# Mutational analysis of an antibody Fv modelled against a DUF4296 domain-containing protein

Target, a DUF4296 domain-containing protein from Mucilaginibacter lappiensis: MKNSYSLFTFLILFITSSCHSHNTANVDITEKLRSSPTFNKYLELNIHLANGLKNGTYNYAHLNKTDIRDHNADFVDKLPADQLYTIYASAGMTNTKDYIDTQISLNKYYEQLMKEYPELLGLSIKDRVKLFKKVRILEKNK

Starting Fv (numbered sequentially per chain; H: heavy, L: light, target residues unprefixed): VH: EVKLEESGGGLVQPGGSMKLSCAASGFTFSDFAMDWVRQSPEKGLEWVAEIRSARRNYAIHYAESVKGRFTVSRDDSKSSVYLQMNSLRAEDTGIYYCSGIGFYYWGQGTLVTVSA VL: QVVLTQSPGIMSASPGEKVTITCSASSSVLLLYWFQQKPGTSPKLWIYSASNLVSGVPARFRGSGSGTSYSLTISRMEAEDAATYYCQQWSSRFYTFGGGTKLEIK

Here is the predicted structure of the unmutated complex.
Amino acid sequence: MKNSYSLFTFLILFITSSCHSHNTANVDITEKLRSSPTFNKYLELNIHLANGLKNGTYNYAHLNKTDIRDHNADFVDKLPADQLYTIYASAGMTNTKDYIDTQISLNKYYEQLMKEYPELLGLSIKDRVKLFKKVRILEKNK
Amino acid sequence: EVKLEESGGGLVQPGGSMKLSCAASGFTFSDFAMDWVRQSPEKGLEWVAEIRSARRNYAIHYAESVKGRFTVSRDDSKSSVYLQMNSLRAEDTGIYYCSGIGFYYWGQGTLVTVSA
Amino acid sequence: QVVLTQSPGIMSASPGEKVTITCSASSSVLLLYWFQQKPGTSPKLWIYSASNLVSGVPARFRGSGSGTSYSLTISRMEAEDAATYYCQQWSSRFYTFGGGTKLEIK
Repeated sequence: MKNSYSLFTFLILFITSSCHSHNTANVDITEKLRSSPTFNKYLELNIHLANGLKNGTYNYAHLNKTDIRDHNADFVDKLPADQLYTIYASAGMTNTKDYIDTQISLNKYYEQLMKEYPELLGLSIKDRVKLFKKVRILEKNK
Repeated sequence: EVKLEESGGGLVQPGGSMKLSCAASGFTFSDFAMDWVRQSPEKGLEWVAEIRSARRNYAIHYAESVKGRFTVSRDDSKSSVYLQMNSLRAEDTGIYYCSGIGFYYWGQGTLVTVSA
Repeated sequence: QVVLTQSPGIMSASPGEKVTITCSASSSVLLLYWFQQKPGTSPKLWIYSASNLVSGVPARFRGSGSGTSYSLTISRMEAEDAATYYCQQWSSRFYTFGGGTKLEIK
């Protein structure tokens, strides 16, 4: 369970490069995201997915095709939903429609965040992940 | 209805350059990776290049046969993907298709002829 | 890079005949797709992930295989099935096509 949860968090938040870049815009963007309805929906979907992975809803840790776990994020923008449903279900996933539809929704809200806050595109993927984790923790502690 | 339409093909001499365009409509273009595939009588179908969506940080991959000579790009505001072809060779001759959404959709193709 | 070898290169079949087209890979593939192409038209996706028929593909078509060995079977040849069929493999960053099998009606 903990290994699957860590892998899930890794897949949802994207793998990043190592460079860290600071400026005063990073502090400002934290507060913008905290009040963003788009970010709040993105966070809600991430929590939904994380809970499903943690409680075994998707059978993700036991998928028959080990490469499918590595390809989850690689295929969502390559394949139509009907192919995604079939491929993941054939690998042993359960509640596949919920998993795939949630991932598709996460991609749409992520894209919307980049449009609403173009300064995010100036951050490395690693720094975006750190920022999103920071904002999530701040919202959780309210 | 999904529609893909390639343009920009024609006759070009070896060593020359050419830029192809593919205009897309009928789907949310920015959500999907796009591919270039070419076809010739000698080699059949050959994948050329891929460009991923913003969600995948616009990652690009090339077939080994074109790496270093071809450049793929996209403009999501115009729902278009492009293929810049440099240092063209006779073996680059063929019909060039753009394709997307799990290869469900293909344009009608644009002919590129590399001949002296 | 994965090489796909299709066999036969060309074949003919009479109406009602069973047809089998093979696709062999030089190493195991992740996803194997099949395309149908008729002269003067773009390829059409026919079968995805080895065995799944695209909507609208006749039920007489079947895809099978895993690892390095794949096949497309037509249980009863129809005149409209005359076309060239291509297999395609997916890896994480590359796609390759087989050389094609031209299927003709007798």

All structures and binding changes described here are computational predictions, with none measured in the laboratory.

## Step 1. H:Asp35→Glu and H:Tyr104→Phe

With H:Asp35→Glu and H:Tyr104→Phe, the binder is predicted to hold the target about as firmly as the starting design, which remains the reference. In CDR-H1, H:Asp35 forms a salt bridge with Lys78 that the longer glutamate does not keep. In CDR-H3, H:Tyr104 rests on Pro80 and hydrogen-bonds to Asp82, whereas phenylalanine lacks the hydroxyl and makes no stable contact. These interactions appear dispensable here, perhaps because Lys78 retains other partners and gains a hydrogen bond to the L:Ser92 backbone.

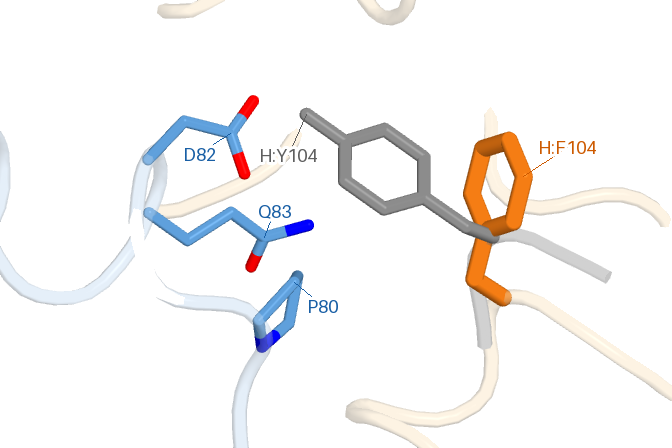
H:Tyr104→Phe beside Pro80, Asp82 and Gln83, with the old side chain gray, the new one orange and target residues blue. Throughout, dashed lines are the polar contacts of just the one model drawn; only those that persist from model to model count as bonds in the text.

## Step 2. L:Tyr48→Glu

After L:Tyr48→Glu, the binder is expected to bind far more loosely, and the mutation is discarded. This framework tyrosine lies against the helical residues Gln83 and Thr86 and hydrogen-bonds to the latter. The variant yields no reliable pose, so its contacts cannot be assessed. Plausibly, glutamate removes a broad packing surface while bringing negative charge near Asp82.

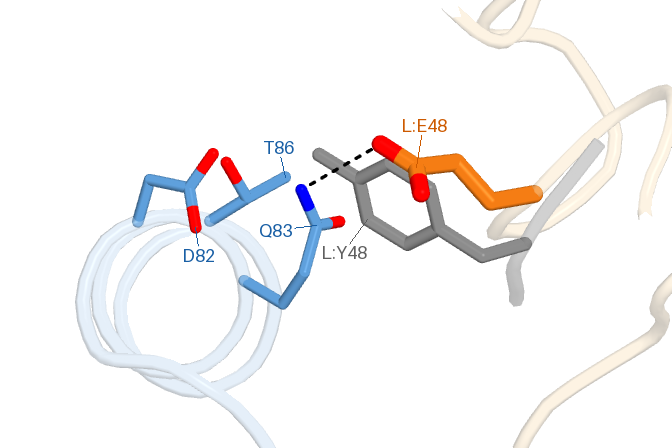
L:Tyr48→Glu with Asp82, Gln83 and Thr86.

## Step 3. L:Tyr33→Val

The complex between the target and the L:Tyr33→Val variant is predicted to be less tight than the reference, which is retained. The CDR-L1 tyrosine both touches and hydrogen-bonds to Gln83, while the short, nonpolar valine makes no lasting contact. The pose shifts, L:Tyr48 loses its hydrogen bond to Thr86, and H:Tyr104 exchanges Pro80 and Asp82 for Gln83. L:Tyr33 therefore seems to help seat the Fv on this helix.

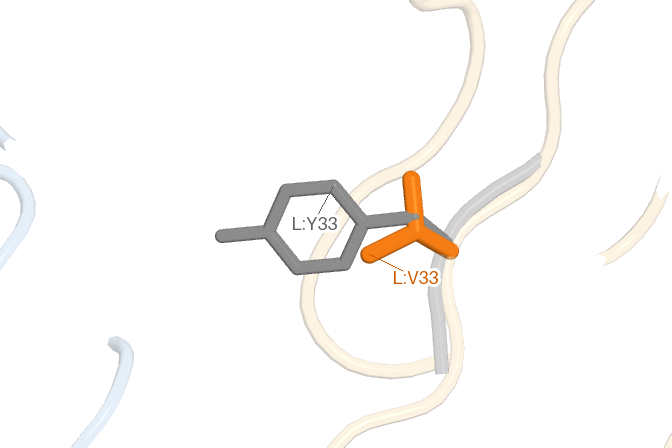
L:Tyr33→Val, with the old binder overlaid on the new pose and no target residue near enough to draw.

## Step 4. H:Asn57→Ala

The binder bearing H:Asn57→Ala is expected to stick to the target better than the reference. In CDR-H2, the polar asparagine sits against hydrophobic Ile125, while alanine has no persistent contact in this model. Elsewhere, the H:Gly102 backbone gains a hydrogen bond to Gln83, and H:Glu50 and L:Trp90 lose packing against Lys78. A smaller side chain may let the Fv settle more favorably, although the contacts do not establish this. The variant becomes the reference.

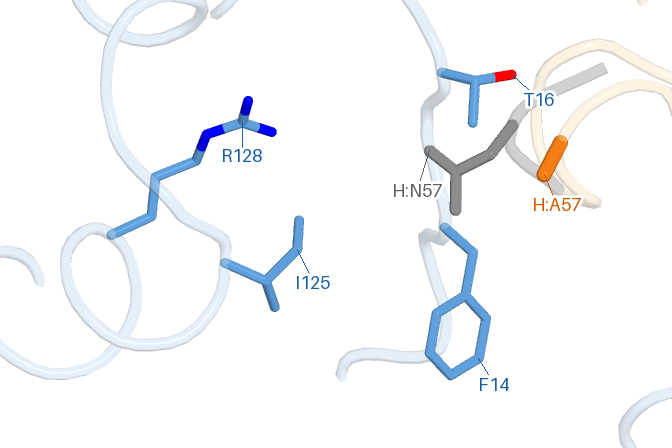
H:Asn57→Ala with Phe14, Thr16, Ile125 and Arg128.

## Step 5. H:Ala57→His and L:Asn52→Tyr

Where H:Ala57→His and L:Asn52→Tyr are made, the predicted affinity slips, and neither is kept. Histidine restores contact with Ile125, and the CDR-L2 tyrosine touches Thr86 as asparagine did. H:Arg55 gains hydrogen bonds to Gln103 and Asn107 but loses a salt bridge to Glu111, and H:Arg52 loses one to Asp74. Added bulk at either site could disturb these charge pairs, but the two effects cannot be separated.

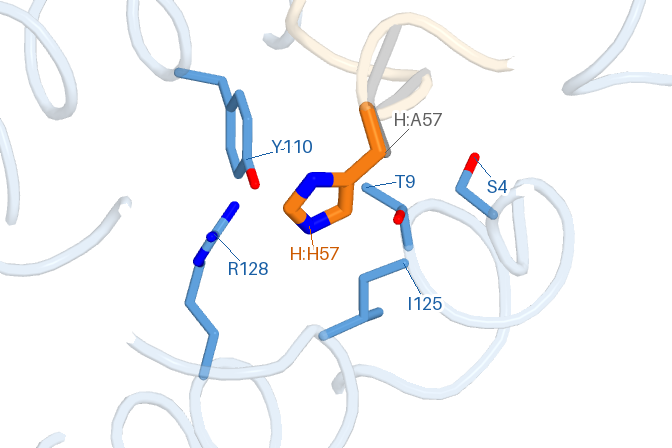
H:Ala57→His near Tyr110, Ile125 and Arg128, with the old binder overlaid on the new pose.

## Step 6. H:Phe32→Tyr and L:Trp90→Tyr

The variant carrying H:Phe32→Tyr and L:Trp90→Tyr is built from the reference. It is predicted to be neither appreciably stronger nor weaker, and is set aside. Either ring at H:32 only grazes Asp77, Leu79 and Pro80. In CDR-L3, tryptophan lies against Asp74 and Phe75, whereas tyrosine hydrogen-bonds to Asp74 and contacts Phe75 and Lys78. Lys78 meanwhile loses its bonds to H:Asp35 and L:Tyr95, so gains and losses along this target loop may cancel.

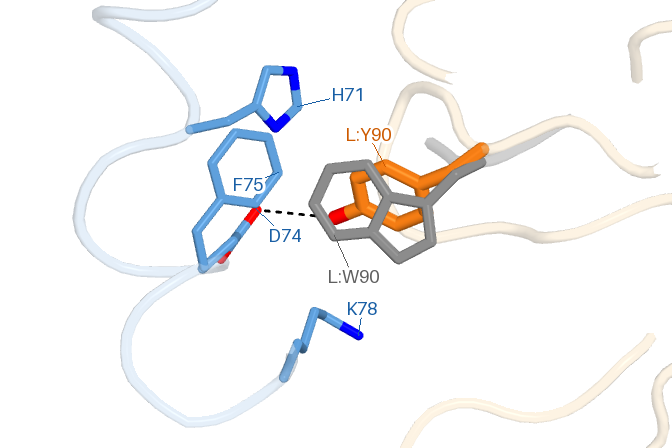
L:Trp90→Tyr with His71, Asp74, Phe75 and Lys78.

## Step 7. H:Tyr104→Phe and L:Asn52→Trp

With H:Tyr104→Phe and L:Asn52→Trp, the modelled binder holds the target much less firmly, and the reference stands. Phenylalanine keeps contact with Gln83 but gives up Pro80 and Asp82, while tryptophan still touches Thr86. The hydrogen bonds from H:Gly102 to Gln83 and from L:Tyr48 to Thr86 both disappear. Because H:Phe104 is tolerated in step 1, and step 5 also places a ring at L:52, crowding beside Thr86 is the likelier cause, though it is not isolated.

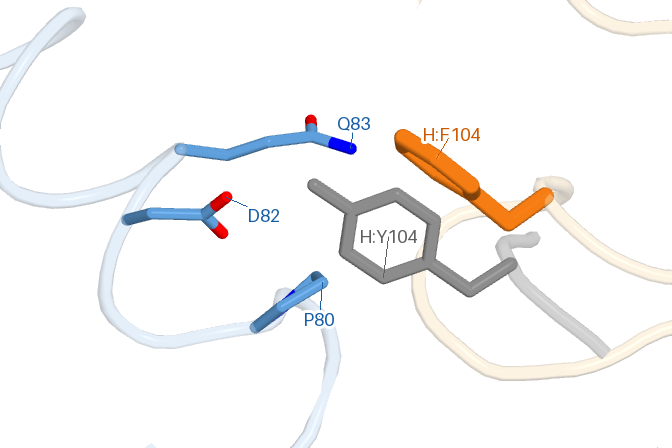
H:Tyr104→Phe with Pro80, Asp82 and Gln83.

## Step 8. H:Ala54→Val and H:Arg56→Tyr

After H:Ala54→Val and H:Arg56→Tyr, the binder is predicted to bind more tightly. Valine reaches Glu111, adding a contact that alanine lacks. Tyrosine preserves the arginine's hydrogen bond to the Ala73 backbone and its packing with Ala73 and Asp77, and trades Phe14 and Val76 for Asp74. H:Ser30 gains a hydrogen bond to Glu111 and H:Arg55 meets Leu106. A closer fit of CDR-H2 may outweigh the lost salt bridges of H:Asp35 with Lys78 and H:Arg52 with Asp74. Both mutations enter the reference, with their individual contributions unresolved.

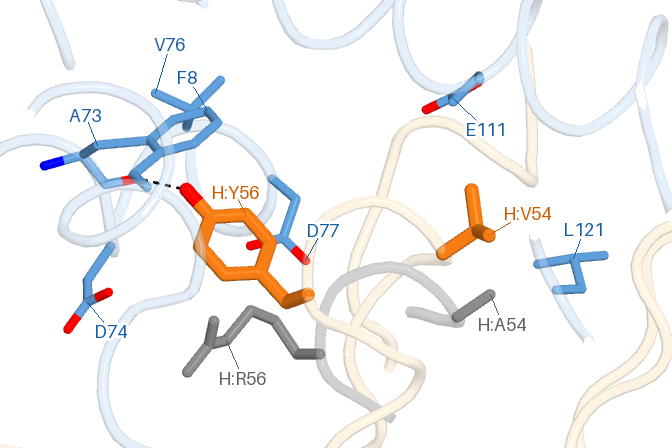
H:Ala54→Val and H:Arg56→Tyr with Ala73, Asp74, Val76, Asp77, Glu111 and Leu121.

## Step 9. H:Ala57→Thr and H:Tyr104→Phe

The complex with the H:Ala57→Thr, H:Tyr104→Phe variant is computed to be about as tight as the reference, which is unchanged. Threonine sits against Ile125, which alanine only brushes, so contact there is not evidently harmful when the side chain is compact. Phenylalanine loses the tyrosine's contacts with Pro80, Asp82 and Gln83, again suggesting that they contribute little.

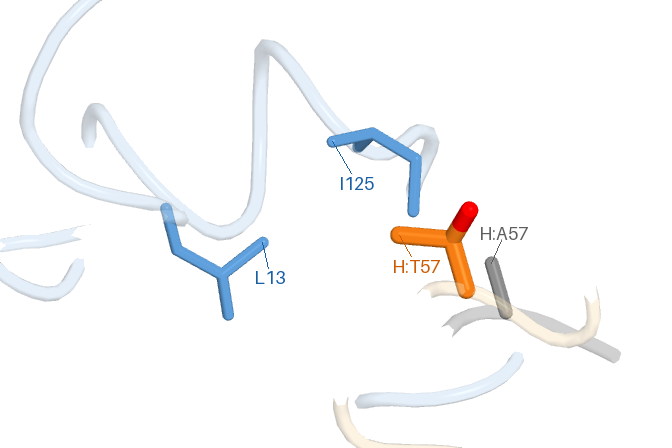
H:Ala57→Thr with Leu13 and Ile125.

## Step 10. L:Ser49→Leu and L:Trp90→Glu

The binder bearing L:Ser49→Leu and L:Trp90→Glu is predicted to stick to the target worse than the reference, and is dropped. Leucine extends the serine's contact with Ile87 to Thr86. Glutamate forms a salt bridge with Lys78 but surrenders the tryptophan's packing against Phe75, Lys78 and Leu79. A charge pair may be a poor substitute for a ring on this largely hydrophobic patch. The leucine could also crowd the helix, where H:Tyr104 loses Asp82 and L:Tyr33 loses packing with Gln83.

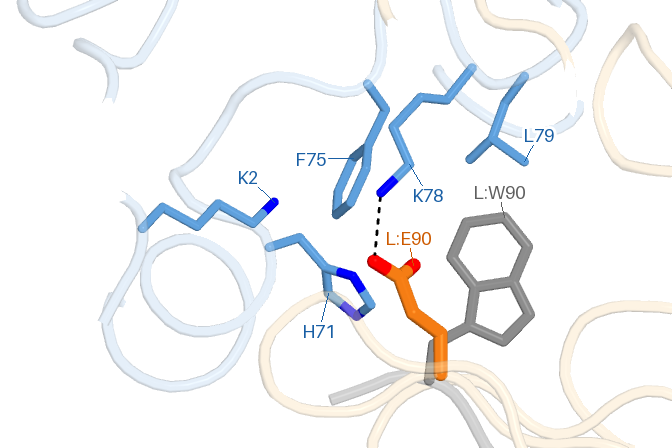
L:Trp90→Glu with His71, Phe75, Lys78 and Leu79.

## Step 11. H:Tyr104→Trp and L:Leu30→Phe

Where H:Tyr104→Trp and L:Leu30→Phe are made, the predicted affinity is essentially preserved, and neither is adopted. Tryptophan keeps none of the tyrosine's contacts with Pro80, Asp82 and Gln83. In CDR-L1, phenylalanine covers Asp67, Ile68 and Phe75 as leucine does, and adds His71. The surface opposite L:30 appears to have room for a ring, without an evident net benefit.

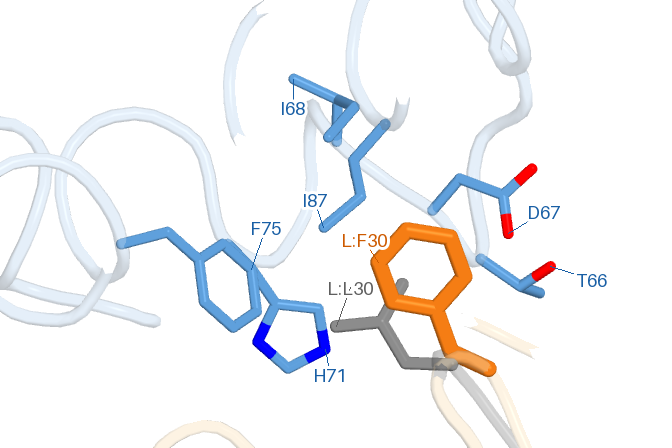
L:Leu30→Phe with Asp67, Ile68, His71 and Phe75.

## Step 12. H:Tyr104→Arg

The H:Tyr104→Arg variant is built from the reference. It is predicted to be an equivalent binder and is not carried forward. Arginine stays against Pro80 and replaces the hydrogen bond to Asp82 with a salt bridge, but loses the packing with Asp82 and Gln83. The cost of desolvating the charges may offset their attraction, and the result fits a permissive position.

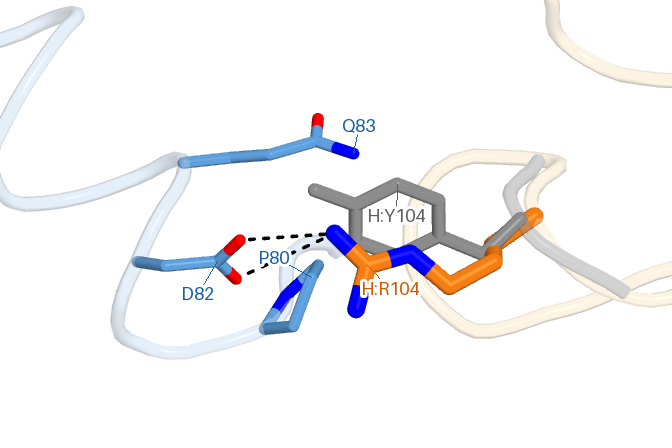
H:Tyr104→Arg with Pro80, Asp82 and Gln83.

## Step 13. H:Ser53→Asp and H:Tyr56→Leu

With H:Ser53→Asp and H:Tyr56→Leu, the binder is expected to hold the target less firmly, and the reference is kept. H:Ser53 hydrogen-bonds to Asp77 through both backbone and side chain. Aspartate keeps the backbone bond but places a negative charge beside another. Leucine touches only Val76, losing the tyrosine's bond to the Ala73 backbone and its contacts with Asp74 and Asp77. Repulsion and lost hydrogen bonding could each contribute, and the return of the H:Asp35 salt bridge to Lys78 does not compensate.

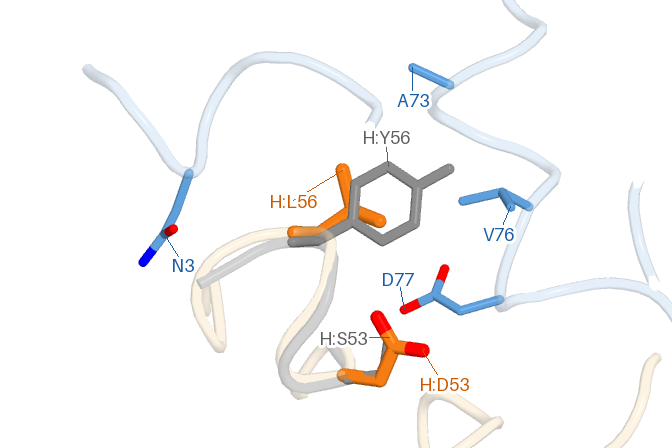
H:Ser53→Asp and H:Tyr56→Leu near Ala73, Val76 and Asp77, with the old binder overlaid on the new pose.

## Step 14. H:Ile101→Thr and L:Leu30→Ile

After H:Ile101→Thr and L:Leu30→Ile, the binder is expected to bind much as before, so the reference does not change. H:Ile101 in CDR-H3 rests on Pro80, whereas threonine only skims Lys78, Pro80 and Gln83. Isoleucine at L:30 keeps Asp67 and Ile68 but loses Phe75. Both lost contacts may be minor, or they may be balanced by a new hydrogen bond from the H:Asp31 backbone to Glu111.

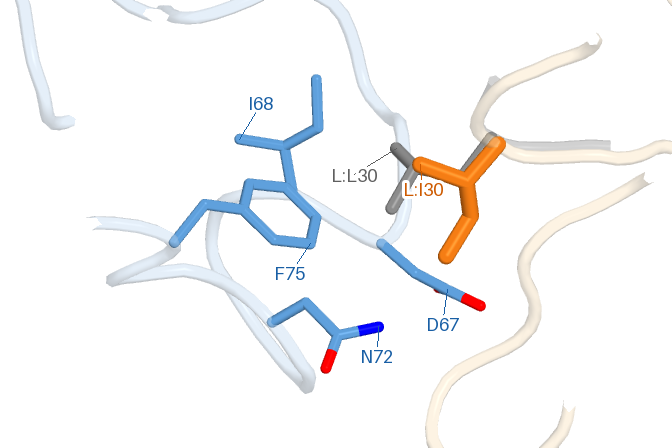
L:Leu30→Ile with Asp67, Ile68, Asn72 and Phe75.

## Step 15. H:Ser53→Thr and L:Trp90→Tyr

The complex with the H:Ser53→Thr, L:Trp90→Tyr variant is predicted to be tighter than the reference. Threonine retains the serine's hydrogen bonds and packing with Asp77, while tyrosine keeps Phe75 and Lys78 but releases Leu79. No new contact explains the gain. The β-branched threonine might steady CDR-H2, but L:Tyr90, part of a neutral pair in step 6, could also act differently in this background. The pair is carried forward as the reference.

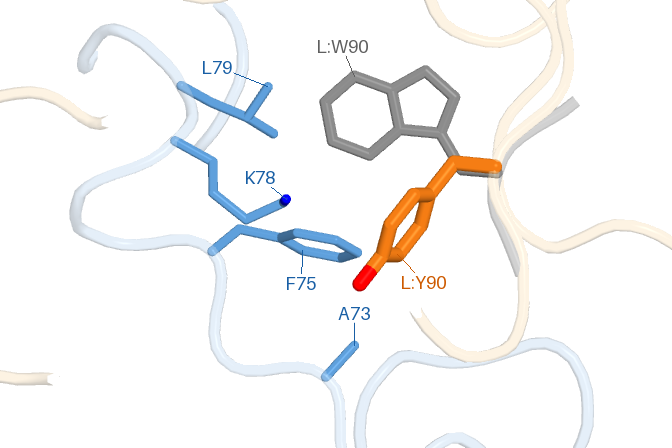
L:Trp90→Tyr with Ala73, Phe75, Lys78 and Leu79.

## Step 16. L:Leu30→Val

The binder bearing L:Leu30→Val is predicted to stick to the target about as well as the reference, which stays in place. The shorter valine keeps Asp67 and Phe75 but no longer reaches His71. Together with the phenylalanine and isoleucine variants, this suggests that hydrophobic side chains of varied size suffice here.

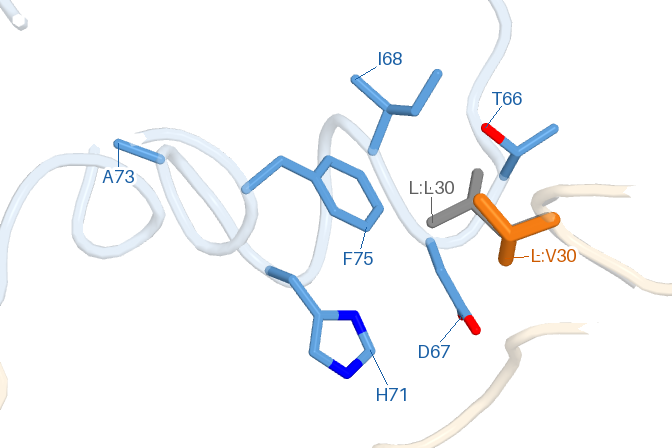
L:Leu30→Val with Asp67, Ile68, His71 and Phe75.

## Step 17. H:Tyr56→Arg and L:Leu30→Val

Where H:Tyr56→Arg and L:Leu30→Val are made, the computed affinity is largely preserved, and neither is retained. In the reference, tyrosine hydrogen-bonds to Asp74 and lies against Asp74 and Asp77. Arginine instead contacts Ala73 and forms a salt bridge with Asp74, while valine again loses His71. Since the valine alone is neutral, arginine and tyrosine appear interchangeable here. This hints that H:Val54 supplies much of the gain in step 8, although the background differs.

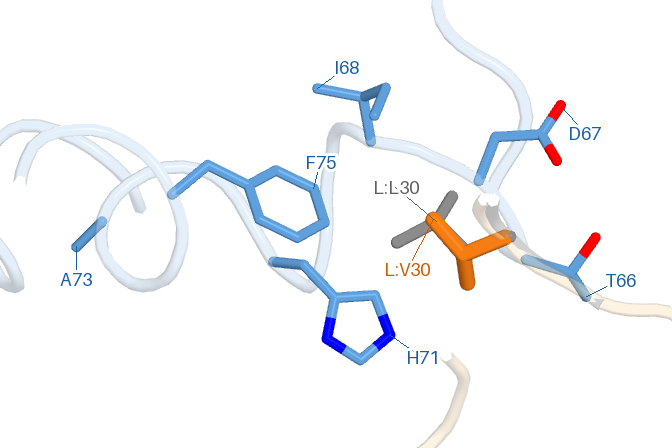
L:Leu30→Val with Thr66, Asp67, Ile68, His71, Ala73 and Phe75.

## Final design

The best design is the step 15 variant, which carries H:Ser53→Thr, H:Ala54→Val, H:Arg56→Tyr, H:Asn57→Ala and L:Trp90→Tyr. Its interface is modelled with confidence, and it is predicted to bind far better than the starting Fv.

Final sequence: VH: EVKLEESGGGLVQPGGSMKLSCAASGFTFSDFAMDWVRQSPEKGLEWVAEIRTVRYAYAIHYAESVKGRFTVSRDDSKSSVYLQMNSLRAEDTGIYYCSGIGFYYWGQGTLVTVSA VL: QVVLTQSPGIMSASPGEKVTITCSASSSVLLLYWFQQKPGTSPKLWIYSASNLVSGVPARFRGSGSGTSYSLTISRMEAEDAATYYCQQYSSRFYTFGGGTKLEIK

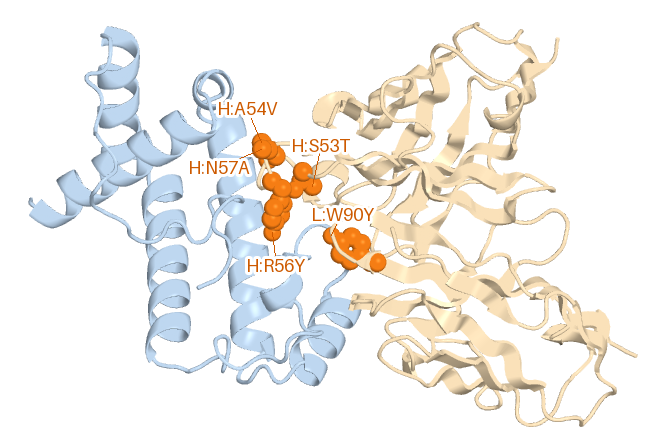
The final complex, with the target pale blue, the binder pale orange and side chains that differ from the start as orange spheres.

## What the predictions favor

The modelled interface centres on the target loop from Asp74 to Pro80. Asp77 pairs with H:Arg52, the H:Ala33 backbone and H:Thr53, where the predictions favor a small hydroxyl-bearing side chain. Lys78 is held by H:Glu50, L:Tyr95 and the H:Gly102 backbone. The best designs place an aromatic ring at L:90 against Phe75, and a long hydrogen-bond donor, tyrosine or arginine, at H:56 beside Asp74.

Helices flank this loop. On one side, L:Tyr33 and L:Tyr48 supply rings and hydroxyls to Gln83 and Thr86, and replacing either alone lowers predicted affinity. On the other, the favored arrangement has H:Val54 against Tyr110, Glu111 and Met114, H:Arg55 along Gln103 to Tyr110, and a compact residue at H:57 facing Ile125. L:30 accepts a range of hydrophobic residues, and H:104 accepts aromatics or arginine.

The predictions disfavor glutamate at L:48 and valine at L:33. Less certainly, because the evidence comes from paired mutations, they also argue against acidic residues at H:53 and L:90, leucine at H:56 or L:49, histidine at H:57, and large rings at L:52 beside Thr86.